The target is a SWIM-type domain-containing protein from Archaea.

Target sequence: MGLERMSQKAFKLVKQGRVVKMDNDRYEVVGDHGIYTVARNNAGKLHCTCQGFQTRGRCSHVVAVMIYEAERRRRRKKDVEEKWWNMGEF

Starting nanobody, numbered sequentially along the chain: QVQLVETGGGLVQAGGSLRLSCAASGRTSSIDSMAWFRQAPGTEREFVALIYRNGRAFYADSVKGRFVISRDNDKNMAYLQMNSLKSEDTAIYYCGAYDYYSYSSGSIQGRIQYWGQGTQVTVSS

Computed backbone of the complex, before any changes:
């Protein structure tokens, strides 16, 4: 599977709310037919328990978690900016 | 170590509603996810709904929009509100659960560590 198609699948997974944060550094990705665990190792690199990742070192589930995390970082940054603007109005 | 007991099954007319409950007891603190499955005679057990500890829920396409799964973490309960029931919903409904620290990939059914004994739901036309 090419990187572009993998990314398109990953965006769909995130849009559909299929990335579930379990705890620090661990996620479950809910597919149509199964659940896949994505977690960070000690080096901070995301790994997935799915066959595709174990075979090829990459999968749409890991990309989906990366997108999920990036979106949450962006949202947190926006919230902080809004808080600063609101505090400045007092 | 964990026991699951389903209640609320029974006979209901098509178009009606029914609410199932699943009570978990024992070493329940490790349970992250609870689920409902069903099995009609002559078929394989089929996934109905899954709910995570944080409340995120997922449904089989055949029940989406008609069934609502919920849970009460303090009481270790899961519920299945079944609306607009059809004859094809007739089955034994099973509660299932799996632990927070499970690291397996696979089918939702294959991840279930604890099963209840089931409760019969019969939808009459």
């Amino acid at each position: 599977m090419g990187l572009e198609r993998m990314s398109q699948k990953a965006f769909k997974l995130v849009k559909q709310g299929r990335v579930v944060k379990m705890d620090n550094d661990r996620y479950e990705v809910v597919g149509d037919h199964g659940i896949y665990t994505v977690a960070r190792n000690n080096a901070g690199k995301l790994h997935c328990t799915c066959q595709g990742f174990q075979t090829r070192g990459r999968c749409s589930h890991v990309v989906a978690v990366m997108i999920y995390e990036a979106e949450r970082r962006r949202r947190r940054k926006k919230d902080v900016e809004e808080k600063w603007w609101n505090m400045g109005e007092f | 170590q964990v026991q699951l007991v389903e209640t609320g099954g029974g006979l209901v007319q098509a178009g009606g509603s029914l609410r199932l409950s699943c009570a978990a007891s024992g070493r329940t603190s490790s349970i992250d996810s609870m689920a409902w499955f069903r099995q009609a005679p002559g078929t394989e057990r089929e996934f109905v709904a899954l709910i995570y500890r944080n409340g995120r829920a997922f449904y089989a396409d055949s029940v989406k929009g008609r069934f609502v799964i919920s849970r009460d973490n303090d009481k270790n309960m899961a519920y299945l509100q079944m609306n607009s029931l059809k004859s094809e919903d007739t089955a034994i409904y099973y509660c299932g659960a799996y632990d927070y620290y499970s690291y397996s990939s696979g089918s939702i059914q294959g991840r279930i560590q604890y099963w209840g004994q089931g409760t019969q739901v019969t939808v009459s036309s």

All structures and outcomes here are computed predictions, not laboratory measurements.

## Step 1: Position 52

The first mutation is Y to I at position 52, in the binder's CDR2. The tyrosine rests against target V20, M22, E28 and V30, and hydrogen-bonds to E28. Following the mutation, the complex is predicted to be far less stable. No reliable binding arrangement emerges, perhaps because a short, branched side chain cannot cover this patch as a ring does.

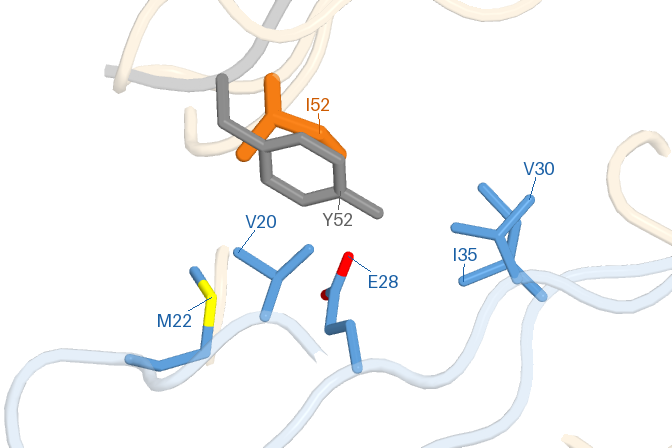
Y to I at position 52 near target V20, M22, E28 and V30, with the old side chain gray, the new one orange and the target's residues blue. Throughout, dashed lines are the polar contacts of just the one model drawn; the text counts only contacts that most of the models share.

## Step 2: Positions 52 and 98

Y to I at position 52 now comes with Y to A at position 98, in CDR3. Both tyrosines hydrogen-bond to target E28. The pair is predicted to weaken binding sharply, again with no dependable pose. Isoleucine does that alone, so we learn little about alanine.

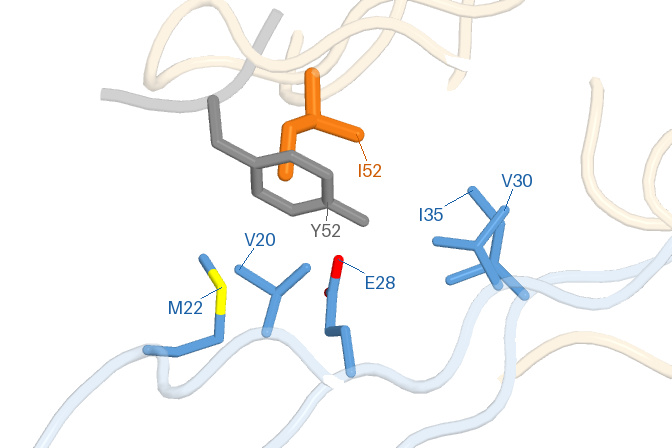
Y to I at position 52, beside target V20, M22, E28 and V30.

## Step 3: Position 58

Next is F to D at position 58, where the CDR2 ring lies against target G17, R18, V20 and V30. In the model, this severely impairs binding and leaves the pose uncertain. A small, charged side chain is probably a poor partner for two valines, even with an arginine nearby.

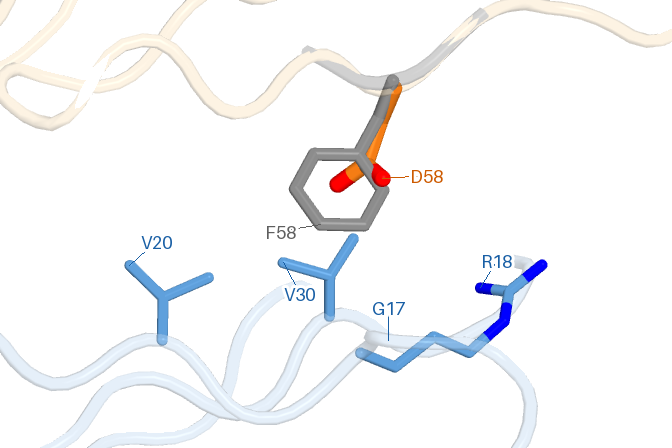
F to D at position 58, laid onto the earlier pose beside target G17, R18, V20 and V30.

## Step 4: Position 58 again

F to I at position 58 puts another hydrophobic residue in place of the same ring. Against the starting design, predicted affinity falls steeply, and no convincing complex forms. Greasiness alone seems insufficient, so the ring's size or flatness probably matters.

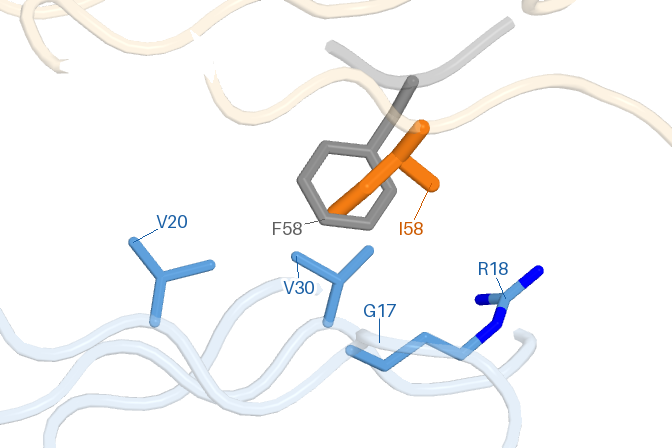
F to I at position 58, with target G17, R18, V20 and V30.

## Step 5: Positions 52 and 110

Y to F at position 52 removes the hydroxyl from the ring bonded to target E28. It comes with G to D at position 110, a CDR3 site with no steady target contact. The modelled complex is more stable, and this becomes the best design so far.

F52 keeps the tyrosine's four neighbors without the hydrogen bond, while D110 makes no steady contact. Binder D32 gains a salt bridge to target R26, though it also nears the like-charged E28. Binder L50 meets target I35, and binder Y100 loses its hold on target M22 and its hydrogen bond to D23. The hydroxyl looks dispensable, but neither mutation can take sole credit.

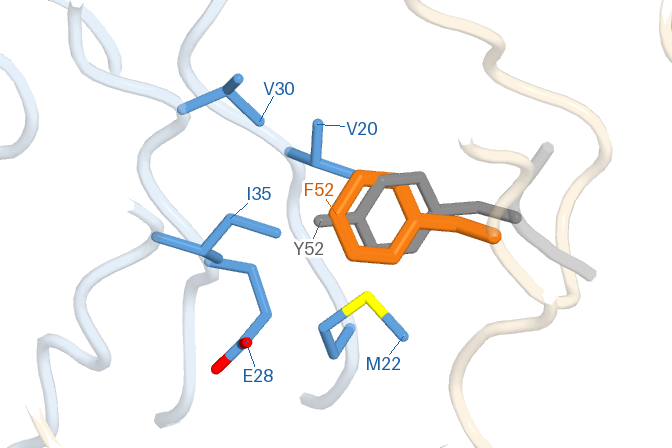
Y to F at position 52, among target V20, M22, E28 and V30.

## Step 6: Position 105

S to E at position 105 changes a CDR3 residue that now only grazes target T49. Binding is predicted to stay about the same, so serine remains. The glutamate reaches target C50 and Q51, hydrogen-bonding to the Q51 backbone. Binder L50 and I108 lose contacts with target I35 and G34 respectively, which may cancel the gain.

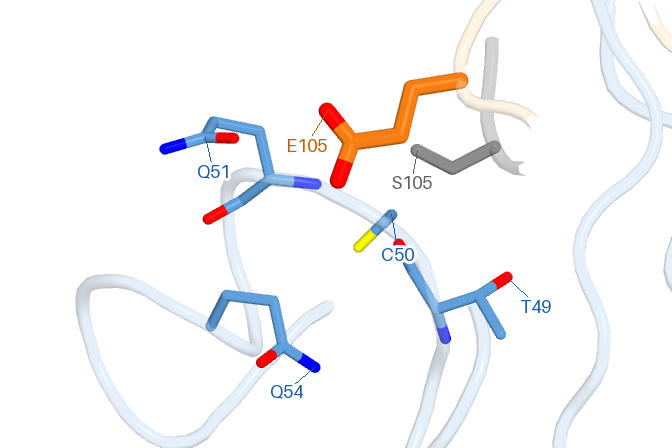
S to E at position 105, near target T49, C50 and Q51.

## Step 7: Position 108

I to F at position 108 enlarges a CDR3 side chain touching target G34 and I35. This improves predicted binding and is carried forward. The ring spreads across target V30, D32, H33, G34 and I35, and binder Y100 settles against target R26. A longer hydrophobic side chain may suit this loop better than branched isoleucine.

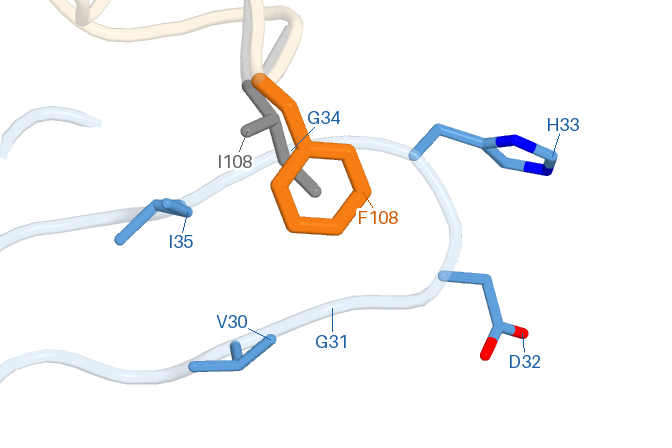
I to F at position 108, along target V30 through I35.

## Step 8: Position 32

D to N at position 32 neutralizes a CDR1 residue that touches target M22, forms a salt bridge with R26 and sits near E28. Computed affinity stays near that of the best design so far, which keeps its aspartate. Asparagine only brushes target M22 and E28. Losing an attraction and a repulsion together may roughly balance out.

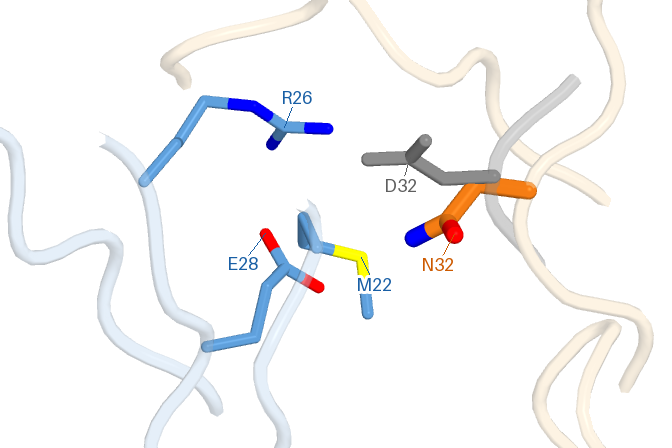
D to N at position 32, facing target M22, R26 and E28.

## Step 9: Position 102

S to Y at position 102 replaces a CDR3 serine in faint contact with target T37. The predicted complex is about equally stable, and the mutation is dropped. The tyrosine finds no lasting partner on the target, so its bulk apparently goes unused.

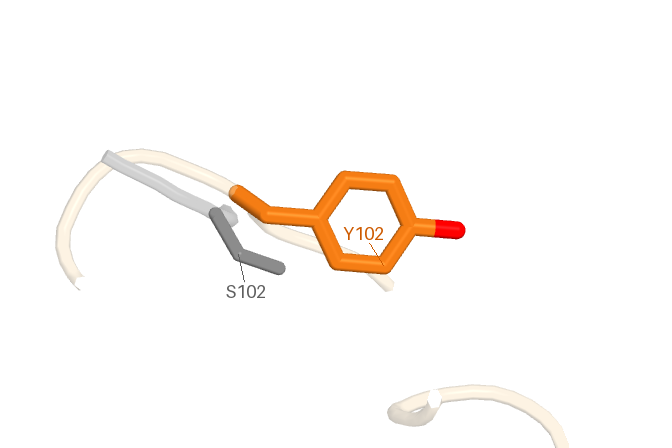
S to Y at position 102, with no target residue close enough to draw.

## Step 10: Position 112

I to Y at position 112 alters a CDR3 residue with no consistent target contact. It is predicted to strengthen binding and joins the best design so far. The tyrosine reaches target I35, binder Y98 leans on target E28, and binder F108 gains a backbone hydrogen bond with target H33. Binder N54 loses one to the backbone of target K21. The ring plausibly helps both by covering I35 and by settling its own loop.

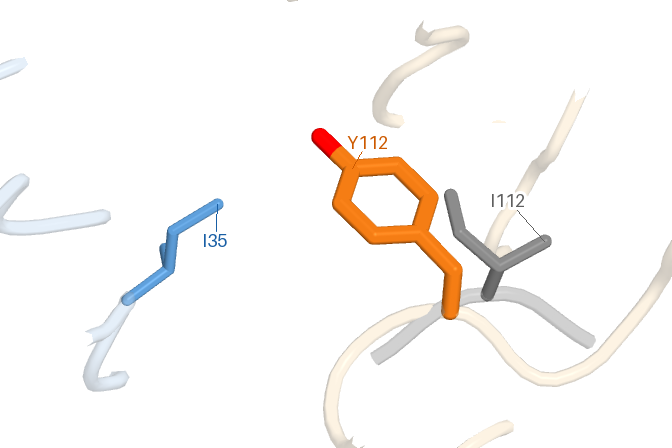
Y replacing I at position 112, next to target I35.

## Step 11: Positions 53 and 103

R to K at position 53 is paired with Y to I at position 103. The CDR2 arginine sits near the like-charged target R26, and the CDR3 tyrosine touches target T49. Together they have little effect on modelled binding, and neither is kept. Neither new residue contacts the target steadily. Relieved repulsion could offset lost packing, or both sites may matter little.

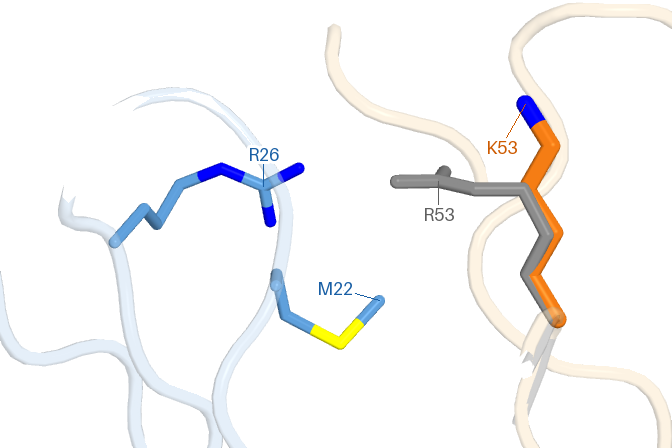
R to K at position 53, near target M22 and R26.

## Step 12: Positions 52 and 58

F to Y at position 52 comes with F to A at position 58, changing both rings that share target V20 and V30. Predicted affinity drops far below that of the best design so far, with no trustworthy pose. The starting design accommodates Y52, so losing the ring at 58 is the likelier cause.

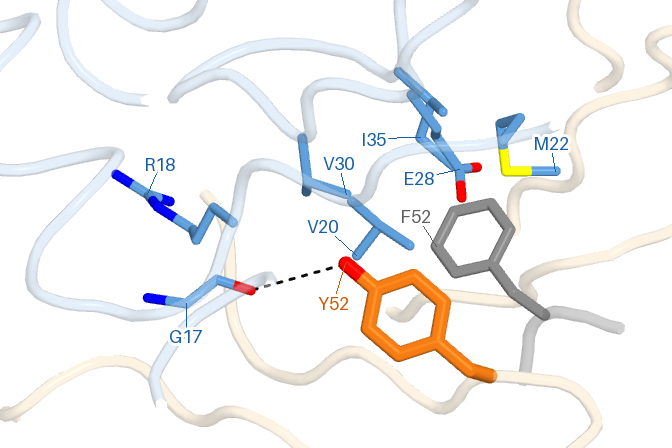
F to Y at position 52, with target residues including V20, M22, E28 and V30.

## Step 13: Positions 98 and 106

Y to I at position 98 accompanies G to T at position 106. The tyrosine touches and hydrogen-bonds to target E28, while the CDR3 glycine skims target H33 through Y36. The computed complex is less stable, and both mutations are discarded.

I98 leaves target E28 and only grazes I35. T106 gains a backbone hydrogen bond with target I35 and contact with Y36. Losing the bond to E28 may outweigh these gains, though the two effects cannot be separated.

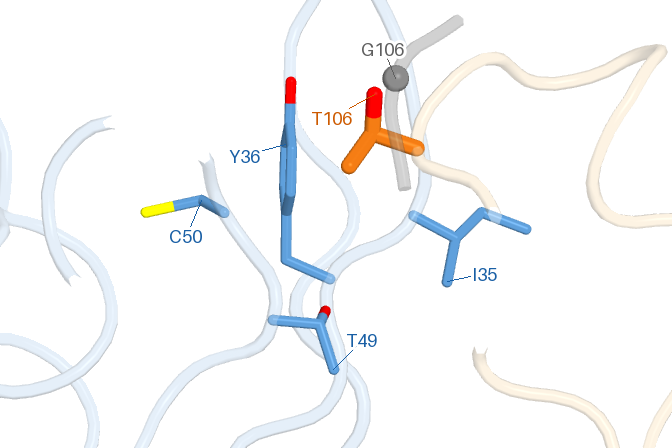
G to T at position 106, near target I35, Y36, T49 and C50.

## Step 14: Position 52

F to R at position 52 puts a positive charge where the ring covers target V20, M22, E28 and V30. Binding is predicted to weaken greatly, and the model finds no settled arrangement. Although E28 offers an opposite charge, the rest of the patch is hydrophobic and seems to need a ring.

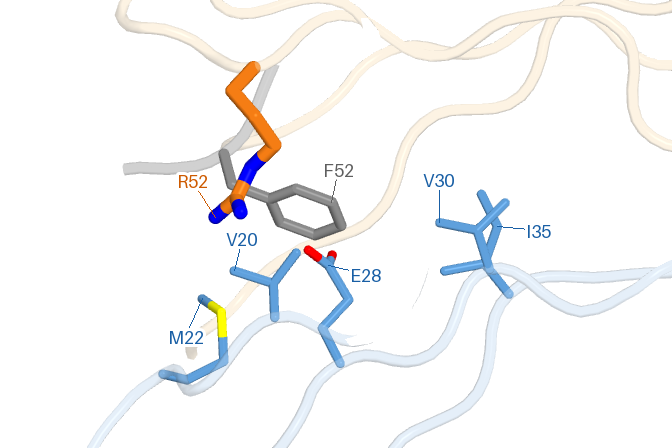
F to R at position 52, by target V20, M22, E28 and V30.

## Step 15: Positions 53 and 58

R to E at position 53 reverses the charge near target R26, while F to R at position 58 replaces the ring on target G17, R18, V20 and V30. The pair badly impairs predicted binding, leaving no credible pose. Earlier results point to the missing ring, and an arginine beside target R18 could add repulsion. Any benefit from E53 is hidden.

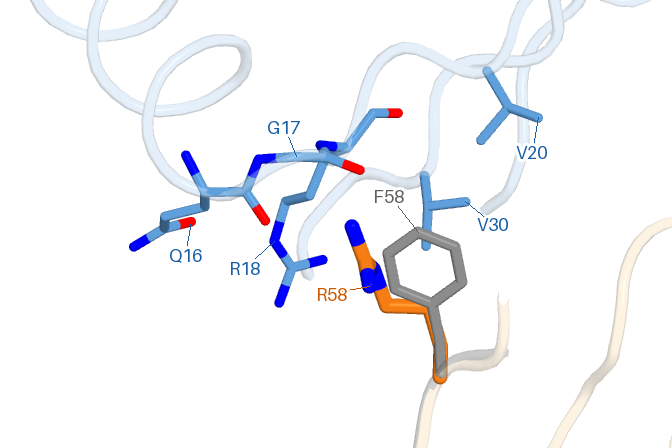
F to R at position 58, laid onto the earlier pose near target G17, R18, V20 and V30.

## Step 16: Positions 104 and 111

Two CDR3 mutations come together: S to D at position 104 and R to H at position 111. The serine brushes target T49. The arginine forms a salt bridge with target E28, hydrogen-bonds to T37 and lies against I35. Relative to the best design so far, computed affinity is much lower.

H111 retains only the I35 contact, D104 has no steady partner, and binder F108 loses its backbone bond to target H33. A shorter, mostly neutral histidine probably cannot replace arginine's polar links, although the aspartate may contribute.

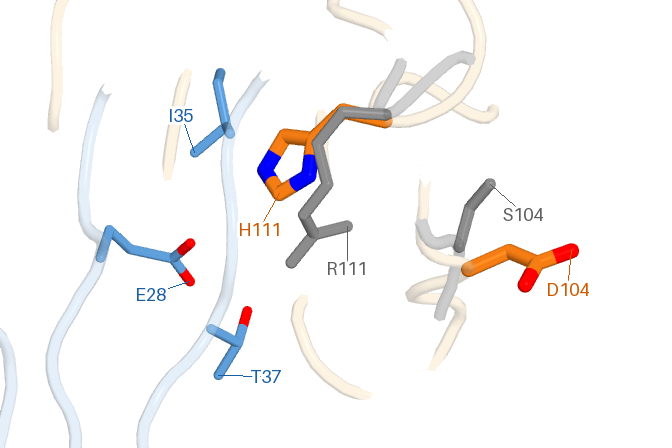
R to H at position 111 and S to D at position 104, with target E28, I35 and T37.

## Step 17: Position 106

G to N at position 106 adds a side chain where the binder skims target H33 through Y36. The modelled complex is about as stable as before, so glycine stays. Asparagine makes only glancing contacts. Binder S104 gains hydrogen bonds to target T37 and T49 while binder L50 loses target I35, apparently an even trade.

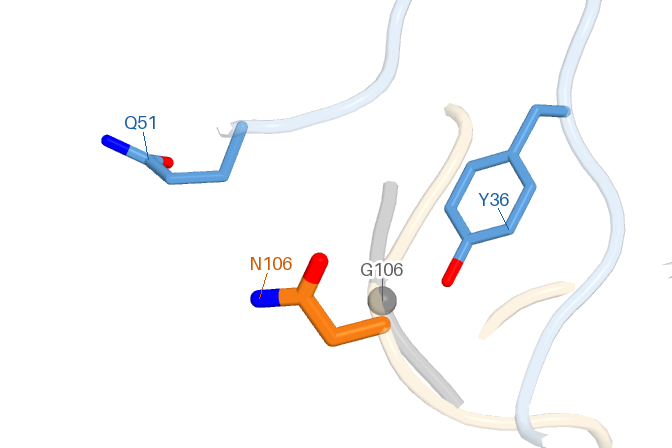
G to N at position 106, beside target Y36 and Q51.

## Step 18: Position 108

F to M at position 108 replaces the ring lying across target V30 and D32 through I35. Binding is predicted to be essentially unchanged, and phenylalanine is retained. Methionine keeps the backbone bond to target H33 and the contact with I35, but loses the wider coverage. That coverage therefore does not by itself explain step 7, and a long hydrophobic side chain may be enough.

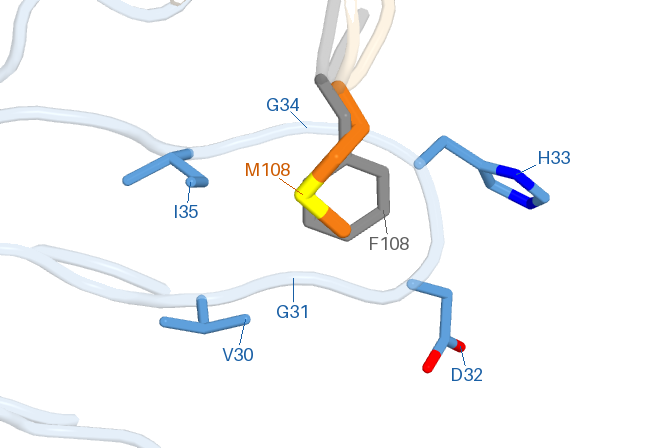
F to M at position 108, along target V30 through I35.

## What this target wants

The best design overall comes from step 10 and is predicted to bind far better than the start. It carries Y to F at position 52, I to F at 108, G to D at 110 and I to Y at 112.

Final sequence: QVQLVETGGGLVQAGGSLRLSCAASGRTSSIDSMAWFRQAPGTEREFVALIFRNGRAFYADSVKGRFVISRDNDKNMAYLQMNSLKSEDTAIYYCGAYDYYSYSSGSFQDRYQYWGQGTQVTVSS

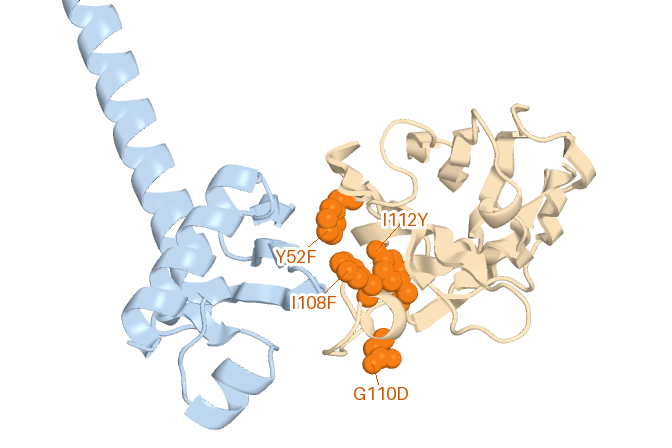
The final complex, with the target pale blue, the binder pale orange and side chains that differ from the start as orange spheres.

The predictions favor aromatic rings at binder positions 52 and 58, covering the target's strand surface around V20, M22 and V30. They disfavor branched or charged replacements, even beside an opposite charge. Around target I35, they favor phenylalanine or methionine at binder position 108 and tyrosine at 112.

Binder Y98 and R111 seem worth keeping as polar partners for target E28, although each is changed only alongside another mutation. The substitutions at binder positions 32, 102 and 105, and asparagine at 106, make little predicted difference. Extra contacts at the edges appear to matter less than preserving the two CDR2 rings and those links to E28.